The target is an H-type lectin domain-containing protein from a Pseudomonadota bacterium.

Target sequence: MTRVRASATTTALAASLVVKADRGTLYGLTGYNNRSSSQFIQIHDASSLPADAAVPTIVFQVPATSPFSLDYNEGREFQVGIVVSNSSTAATKTIGSADCWFDVQYI

Starting nanobody binder, numbered sequentially along the chain: QVQLVESVGGLVQPGDSLRLSCAASGPTFDDYSFAWFRQVPGKEREFVSHINYDGFALYADSVEGRFTISRDSAKRTVYLQMNTLAPEDTAAYYCAANRYPYEISTKPSYLDSWGQGTLVTVSS

Computed backbone of the complex, before any changes:
């Protein structure tokens, strides 16, 4: 049986998206940073948006007013859940304004 | 797979500096991001630092301001400059590589290749 990837997509500009509230596998993350400055995109191994100061599992920087894309061909496993967020800081979650689009492919 | 070999560590006194290097061989150096982790016996490997292809670096709170990660594509080498060393920095230090060059990760399970480790001892 072939596993079918699901999609989770923001319907408005957002600061975060709870992609899956249970263990899963991340295959792709695309989006857009609508902020006029660079910021960080974080991916958390959590079943809901963690409190600020949480340490993300994955972080990368995105330029101002730019799209971003990650493609994990072999998948990245998450044991608790998959949550994406923006952040003004890289090392810990410091949630920003609702200024991003997220579109995530997962199982 | 990329192969990683750390430099010899050392025994130093509190306040000293030490630079570790990690030679990478095999596939293209620029296809990877690189990290340092450390481990005290009986404990899990602890994140120290990670640097991506663009040179953006993340540090654990305990080392930020004191440690600096860098990479040199021409020499195919990753460095960890450790300043103001303290006894709590005593550990085996491991170089690691991640096959996603732009990714920064704090979890050892996301690293694809590991060096053998090198011991750094800061006397008390």
């Amino acid at each position: 049986m072939t596993r079918v990837r699901a999609s989770a997509t923001t319907t408005a500009l957002a600061a975060s998206l709870v992609v899956k509230a249970d263990r899963g596998t991340l295959y792709g993350l695309t989006g857009y940073n609508n902020r006029s400055s660079s910021q960080f995109i974080q991916i958390h191994d959590a079943s809901s948006l963690p409190a600020d100061a949480a340490v993300p599992t994955i972080v990368f920087q995105v330029p101002a007013t730019s799209p971003f894309s990650l493609d994990y061909n072999e998948g990245r496993e998450f044991q608790v859940g998959i949550v994406v967020s923006n952040s003004s800081t890289a090392a810990t979650k410091t949630i920003g304004s609702a200024d991003c689009w997220f579109d995530v492919q997962y199982i | 797979q990329v192969q990683l070999v750390e430099s010899v560590g050392g025994l130093v006194q509190p306040g000293d500096s030490l630079r570790l290097s990690c030679a990478a061989s095999g596939p293209t150096f620029d296809d990877y991001s690189f990290a340092w982790f450390r481990q005290v016996p009986g404990k899990e490997r602890e994140f120290v630092s990670h640097i991506n292809y663009d040179g953006f670096a993340l540090y654990a709170d305990s080392v930020e301001g004191r440690f600096t990660i860098s990479r040199d594509s021409a020499k195919r080498t990753v460095y960890l400059q450790m300043n103001t060393l303290a006894p709590e920095d005593t550990a085996a230090y491991y170089c690691a590589a991640n096959r996603y060059p732009y990714e920064i990760s704090t979890k050892p399970s996301y690293l694809d290749s590991w060096g053998q480790g090198t011991l750094v001892t800061v006397s008390s």

All structures and binding effects described here are computed, and none is measured.

## Mutant 1

Due to F to Y at position 56, Y to V at position 59 and E to Q at position 103, the predicted interaction is severely undermined relative to the starting design, the current lead. No reliable pose emerges. In the lead, binder F56 in CDR2 packs against target F40 and A90, binder Y59 makes no steady contact, and binder E103 in CDR3 forms a salt bridge with target R76. Losing that charge is a plausible cause, but is not isolated.

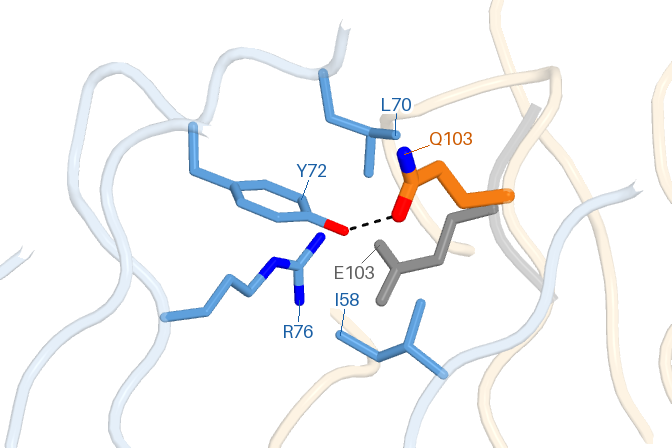
E to Q at position 103 near target I58, Y72 and R76, with the old side chain gray, the new one orange and target residues blue. These views use one predicted model apiece and draw its polar contacts as dashes; the text follows the consensus of the predictions, so the two can differ.

## Mutant 2

For the variant with Y to N at position 59, Y to G at position 102 and Y to H at position 110, predicted binding is about the same, and the lead stays. Binder position 59 still has no steady contact, and 102 still only grazes target F60. In CDR3, H110 keeps the tyrosine's packing against target I58 and R76, but loses target T57 and a hydrogen bond to the target's E77 backbone. A new salt bridge from binder K107 to target D45 may compensate.

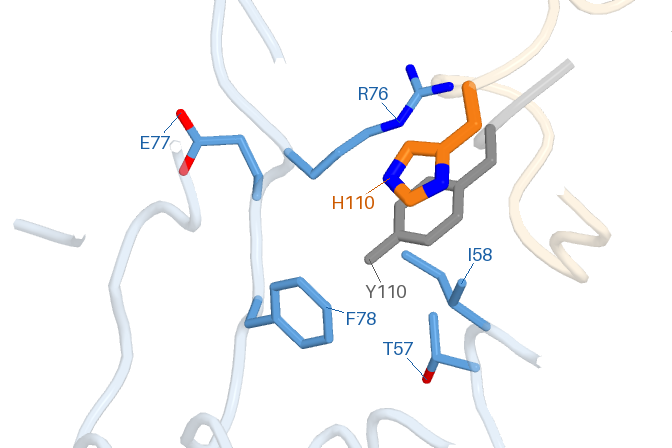
Y to H at position 110 near target T57, I58, R76 and E77.

## Mutant 3

Following G to D at position 55, F to L at position 56 and K to P at position 107, the complex is predicted to be more stable, and this mutant becomes the current lead. Binder D55 makes no steady contact, and L56 retains the packing against target F40 and A90. Binder P107 rests against target T57, which the lysine only brushed, and may stiffen CDR3. Binder S105 gains packing with target I58, although binder L58 leaves target A90, and binder S105 and T106 lose hydrogen bonds to the backbone of target T57 and P56, respectively. No single mutation can be credited.

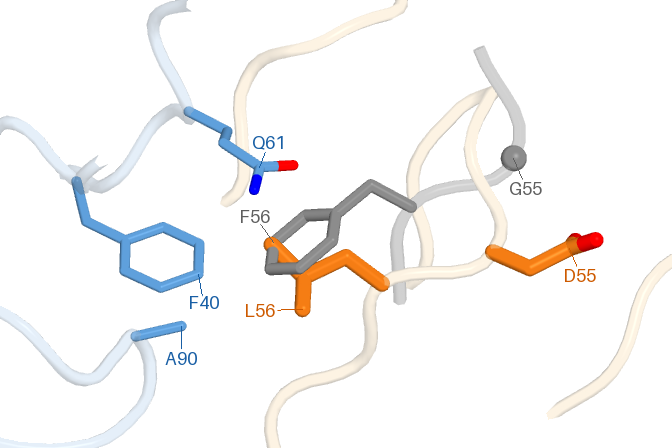
F to L at position 56 and G to D at position 55 near target F40, Q61 and A90.

## Mutant 4

This mutant carries N to F at position 98, E to I at position 103 and T to K at position 106; predicted binding is greatly diminished, with no dependable pose. In the lead, binder N98 skims target R76, and binder T106 bonds backbone to backbone with target T57. Binder E103 hydrogen-bonds to target Y72 and pairs with target R76. Isoleucine can do neither, which may contribute.

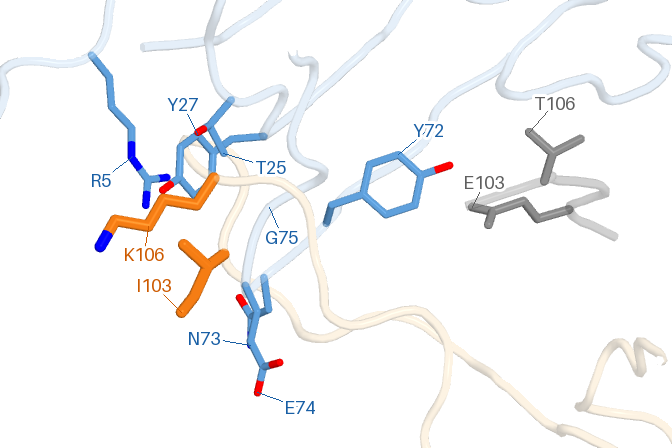
E to I at position 103 and T to K at position 106, overlaid on the lead's pose, with target Y72, N73, E74 and G75.

## Mutant 5

The changes are L to R at position 58, Y to R at position 100 and Y to R at position 110, and the predicted verdict is strongly destabilizing. The binder cannot be placed with confidence. In the lead, binder L58 contacts target A91, while binder Y100 and Y110 both lie against target R76. Crowding arginines around that positive residue may cause repulsion.

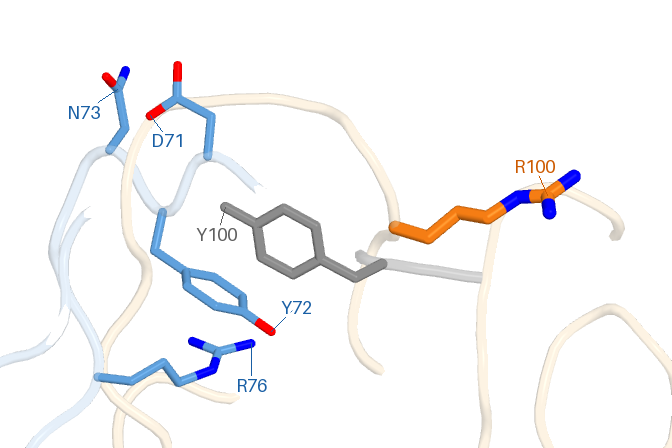
Y to R at position 100, overlaid on the lead's pose, near target D71, Y72 and R76.

## Mutant 6

Due to R to Y at position 99, Y to K at position 100 and Y to L at position 102, the modelled interaction is badly weakened, and its geometry is uncertain. The mutations remove binder R99's salt bridge with target E74 and the binder Y100 ring that lies against target Y72 and R76. Either could matter more than binder Y102, which only brushes target V59 and F60.

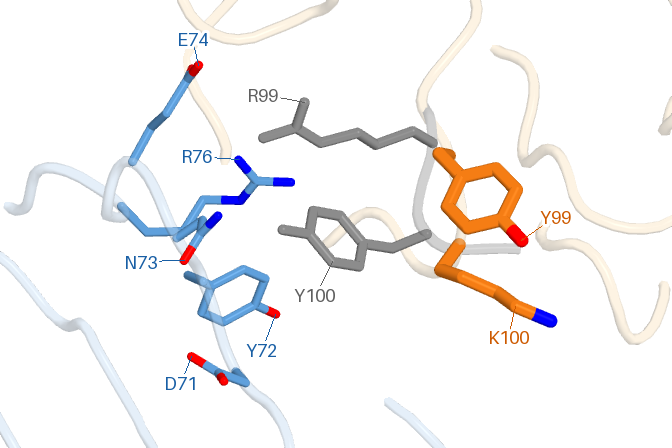
Y to K at position 100 and R to Y at position 99, overlaid on the lead's pose, near target Y72, E74 and R76.

## Mutant 7

For the variant with Y to W at position 100, Y to I at position 102 and Y to F at position 110, the interface is predicted to bind far worse, without a trustworthy pose. Tryptophan may be too bulky beside target Y72 and R76, and phenylalanine cannot make binder Y110's hydrogen bond to the target's E77 backbone. The individual effects are unresolved.

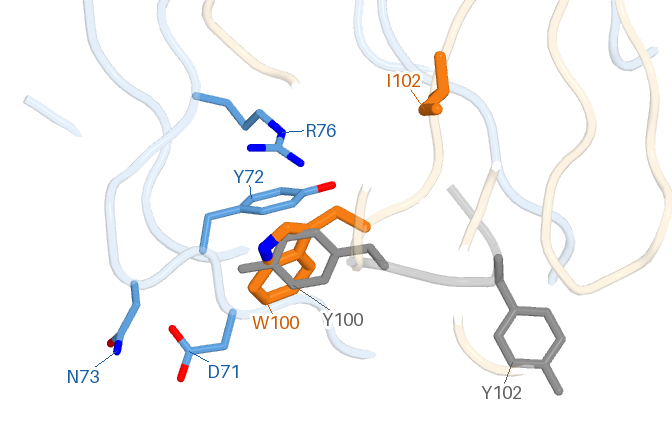
Y to W at position 100 and Y to I at position 102, overlaid on the lead's pose, with target Y72, N73 and R76.

## Mutant 8

Following E to F at position 103, S to I at position 105 and T to V at position 106, the computed complex is much less stable, and no clear pose forms. These CDR3 residues lie along target strand residues T57 and I58. All become hydrophobic, and the loss of binder E103's pairing with target R76 is again a suspect.

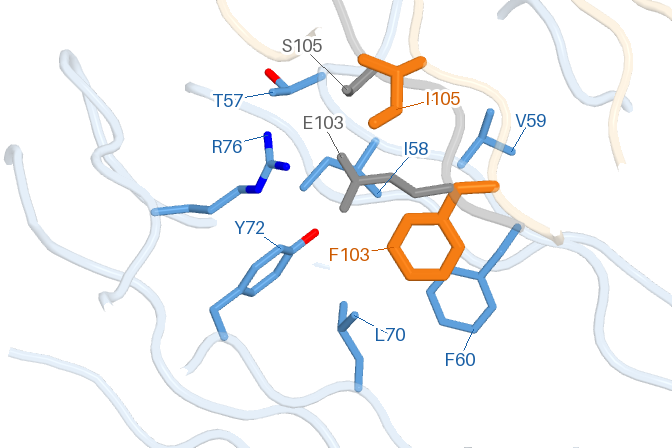
E to F at position 103 and S to I at position 105 near target T57, I58, Y72 and R76.

## Mutant 9

This mutant carries Y to K at position 110 alone; predicted binding is enhanced, and it becomes the current lead. The tyrosine packed against target T57, I58 and R76, whereas the lysine only grazes target Q79. The pose shifts: binder N52 and D54 gain hydrogen bonds to the backbone of target V59 and Q61, respectively, and binder L56 reaches target V59. Binder L58 leaves target A91, and binder E103 leaves target Y72. The benefit probably comes from CDR2 settling against the target strand, more than from any lysine contact.

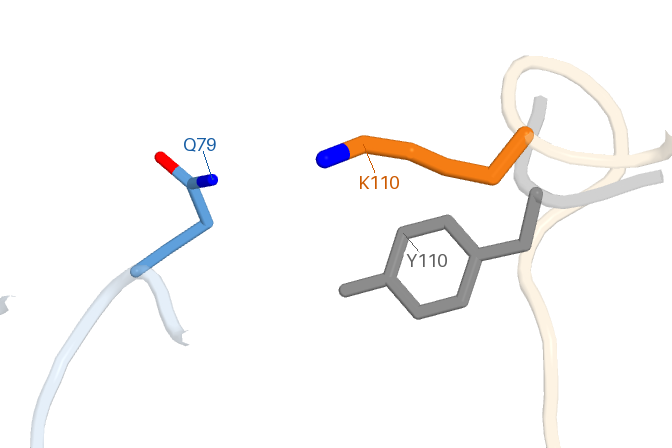
Y to K at position 110 near target Q79, with the old binder overlaid on the new pose.

## Mutant 10

The change is L to F at position 56, and the predicted verdict is strongly destabilizing. Binder L56 fits among target F40, V59, F60 and A90. The restored phenylalanine keeps most of this packing but trades target F60 for Q61. The contacts hardly explain so large a loss, although a rigid ring may fit this hydrophobic patch less well.

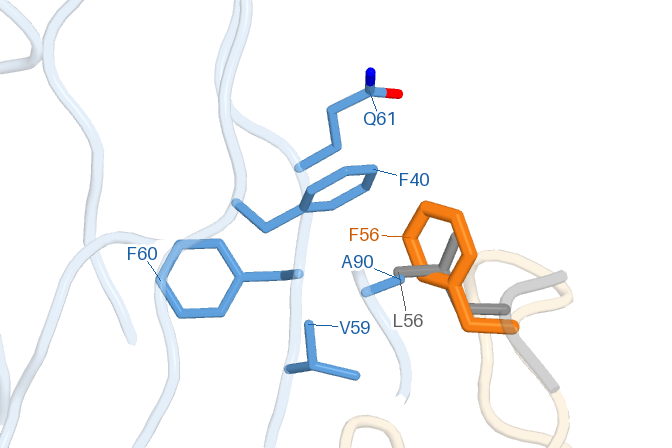
L to F at position 56 near target F40, V59, F60, Q61 and A90.

## Mutant 11

Due to Y to D at position 100, Y to L at position 102 and K to Q at position 110, the predicted interaction is sharply undermined, leaving no credible pose. In the current lead, binder Y102 packs against target F60 and L70 and bonds backbone to backbone with target V59. Removing its ring along with that of binder Y100 probably strips away important packing.

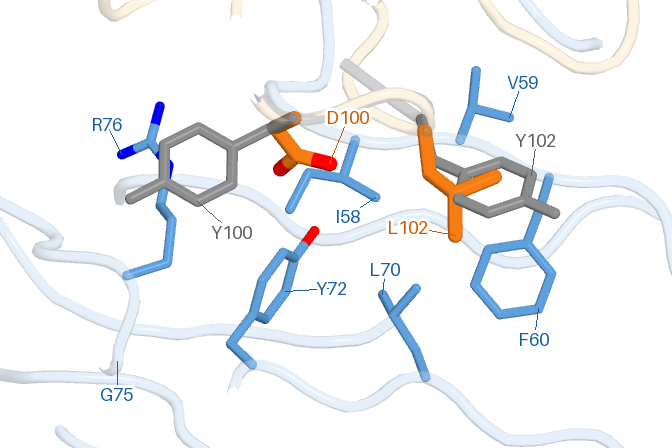
Y to L at position 102 and Y to D at position 100, overlaid on the lead's pose, near target F60, L70, Y72 and R76.

## Mutant 12

For the variant with E to Y at position 103, predicted binding is far worse, and the pose is unresolved. Binder E103 packs against target T57 and I58 and forms the salt bridge with target R76. This isolated change, together with the glutamine, isoleucine and phenylalanine mutants, suggests that the negative charge matters.

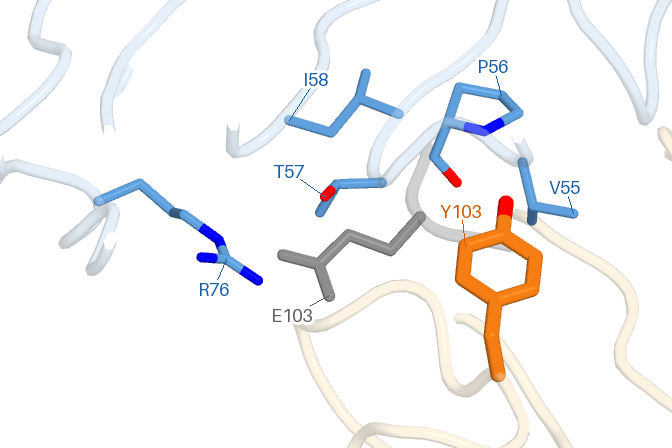
E to Y at position 103, overlaid on the lead's pose, near target T57, I58 and R76.

## Mutant 13

Following Y to F at position 102, the modelled complex is far less stable, with no convincing placement. Only a hydroxyl is removed, and binder Y102's hydrogen bond to target V59 uses the backbone, so the contacts do not explain the result. Glycine was tolerated here in mutant 2, but before this position packed against target F60 and L70.

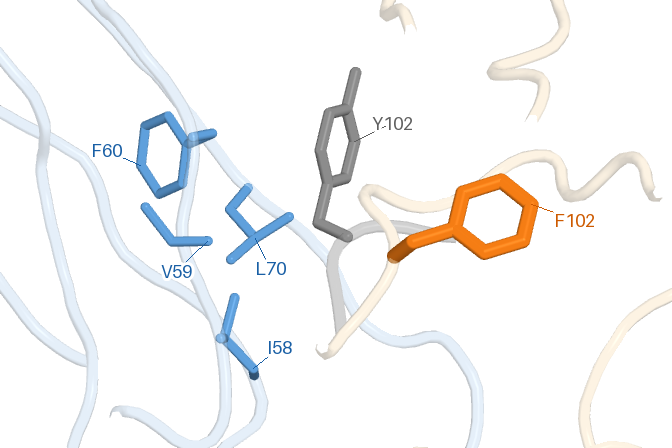
Y to F at position 102 near target V59, F60 and L70.

## Mutant 14

This mutant carries Y to V at position 100; predicted binding is greatly diminished, and no firm pose remains. A short, branched valine probably cannot replace the broad face that binder Y100 presents to target Y72 and R76.

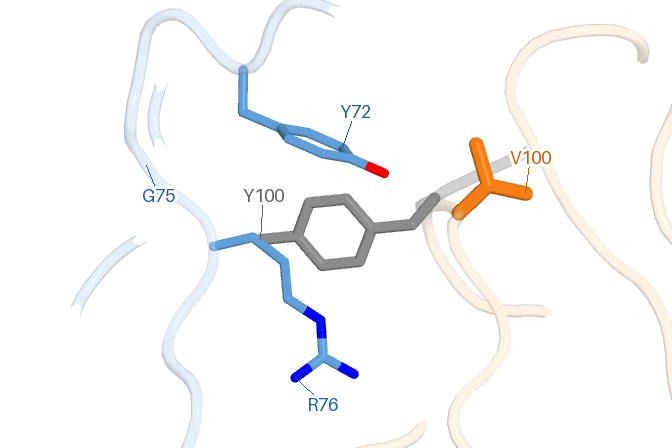
Y to V at position 100, overlaid on the lead's pose, near target Y72, G75 and R76.

## Mutant 15

The changes are N to E at position 52, L to F at position 56 and Y to G at position 100, and the computed verdict is strongly destabilizing, with no reliable pose. Glutamate cannot donate binder N52's hydrogen bond to the target's V59 backbone, and glycine removes the ring beside target Y72 and R76. Binder F56 is already unfavorable alone, so the other contributions are unknown.

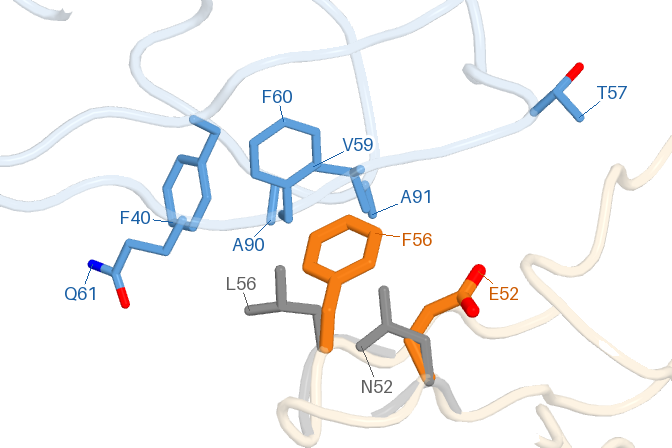
L to F at position 56 and N to E at position 52, overlaid on the lead's pose, near target F40, V59 and A90.

## Mutant 16

Due to S to Y at position 105, the predicted interaction is weakened. Binder S105 lightly touches target V55, P56 and T57, while tyrosine only brushes target T57. The ring seems to add bulk without useful packing.

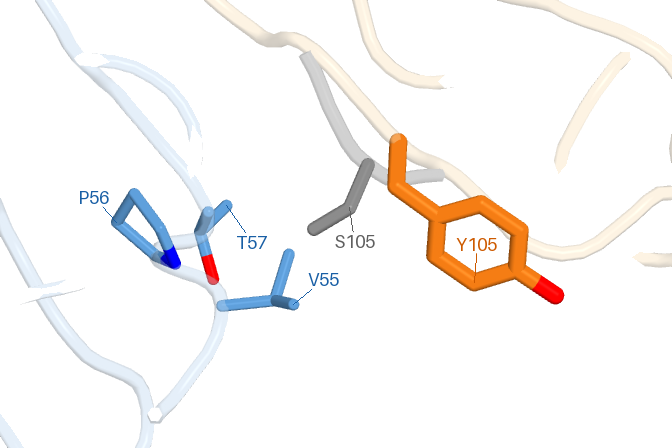
S to Y at position 105 near target V55, P56 and T57.

## Mutant 17

For the variant with I to W at position 104, the interface is expected to bind far worse, and the binder finds no dependable pose. Binder I104 nestles among target P56, V59 and A91 and bonds backbone to backbone with target T57. Tryptophan probably overfills this space and disturbs that pairing.

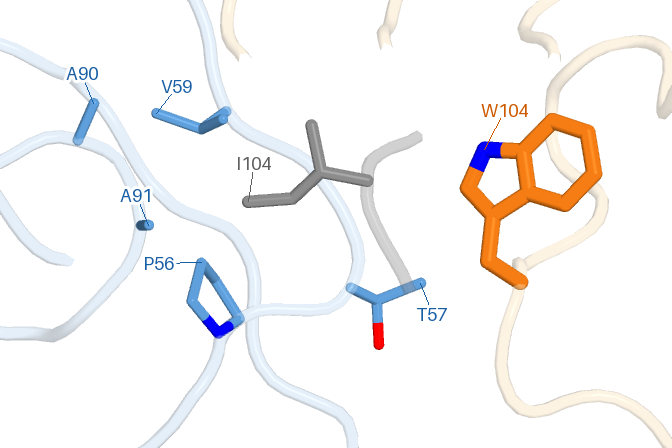
I to W at position 104, overlaid on the lead's pose, near target P56, T57, V59 and A91.

## Mutant 18

Following L to V at position 56, Y to D at position 100 and S to H at position 105, the predicted complex is much less stable. Binder D100 gains a hydrogen bond to target Y72 and a salt bridge with target R76, and binder H105 packs against target V55. The shorter binder V56 gains target A91 but loses F40 and F60. The new contacts seemingly fail to offset the loss of the leucine's reach and the tyrosine's ring.

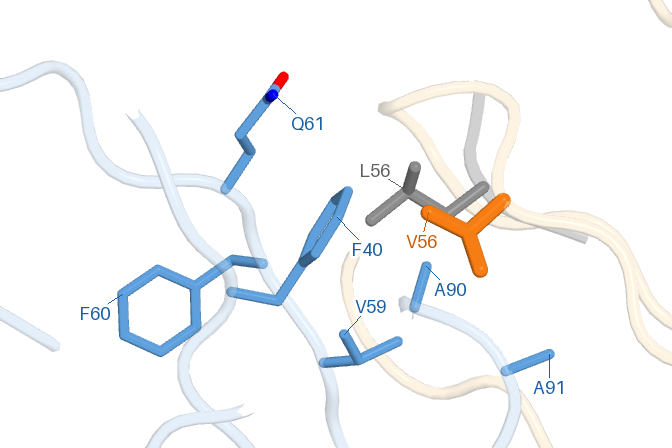
L to V at position 56 near target F40, V59, F60, A90 and A91.

## What the predictions favor

The best design is mutant 9, which carries G to D at position 55, F to L at position 56, K to P at position 107 and Y to K at position 110. It is predicted to bind far better than the start, with a confidently modelled interface.

Final sequence: QVQLVESVGGLVQPGDSLRLSCAASGPTFDDYSFAWFRQVPGKEREFVSHINYDDLALYADSVEGRFTISRDSAKRTVYLQMNTLAPEDTAAYYCAANRYPYEISTPPSKLDSWGQGTLVTVSS

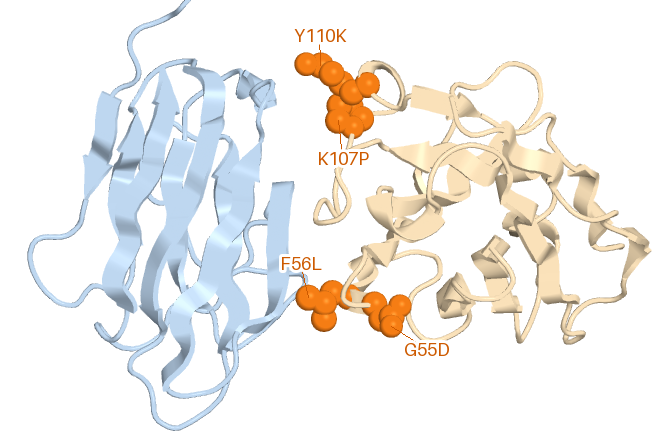
The whole final complex, with the target pale blue, the binder pale orange and side chains that differ from the start as orange spheres.

The predictions favor a binder that hydrogen-bonds to the backbone of the target strand from T57 to Q61, using N52 and D54 in CDR2 and the backbones of Y102 and I104 in CDR3. Mid-sized aliphatic side chains suit the neighboring hydrophobic surface: binder L56 against target F40, V59, F60 and A90, and binder I104 against target P56, V59 and A91. Tyrosine is favored at binder position 100, against target Y72 and R76, and at 102, against target F60 and L70. Binder position 103 appears to need an acid for target R76. At binder position 110, lysine outperforms tyrosine, apparently by allowing a better pose.

In this pose, the predictions argue against large aromatics at binder positions 56, 104 and 105, against neutralizing binder E103, and against replacing binder Y100 or Y102, even with a close analogue.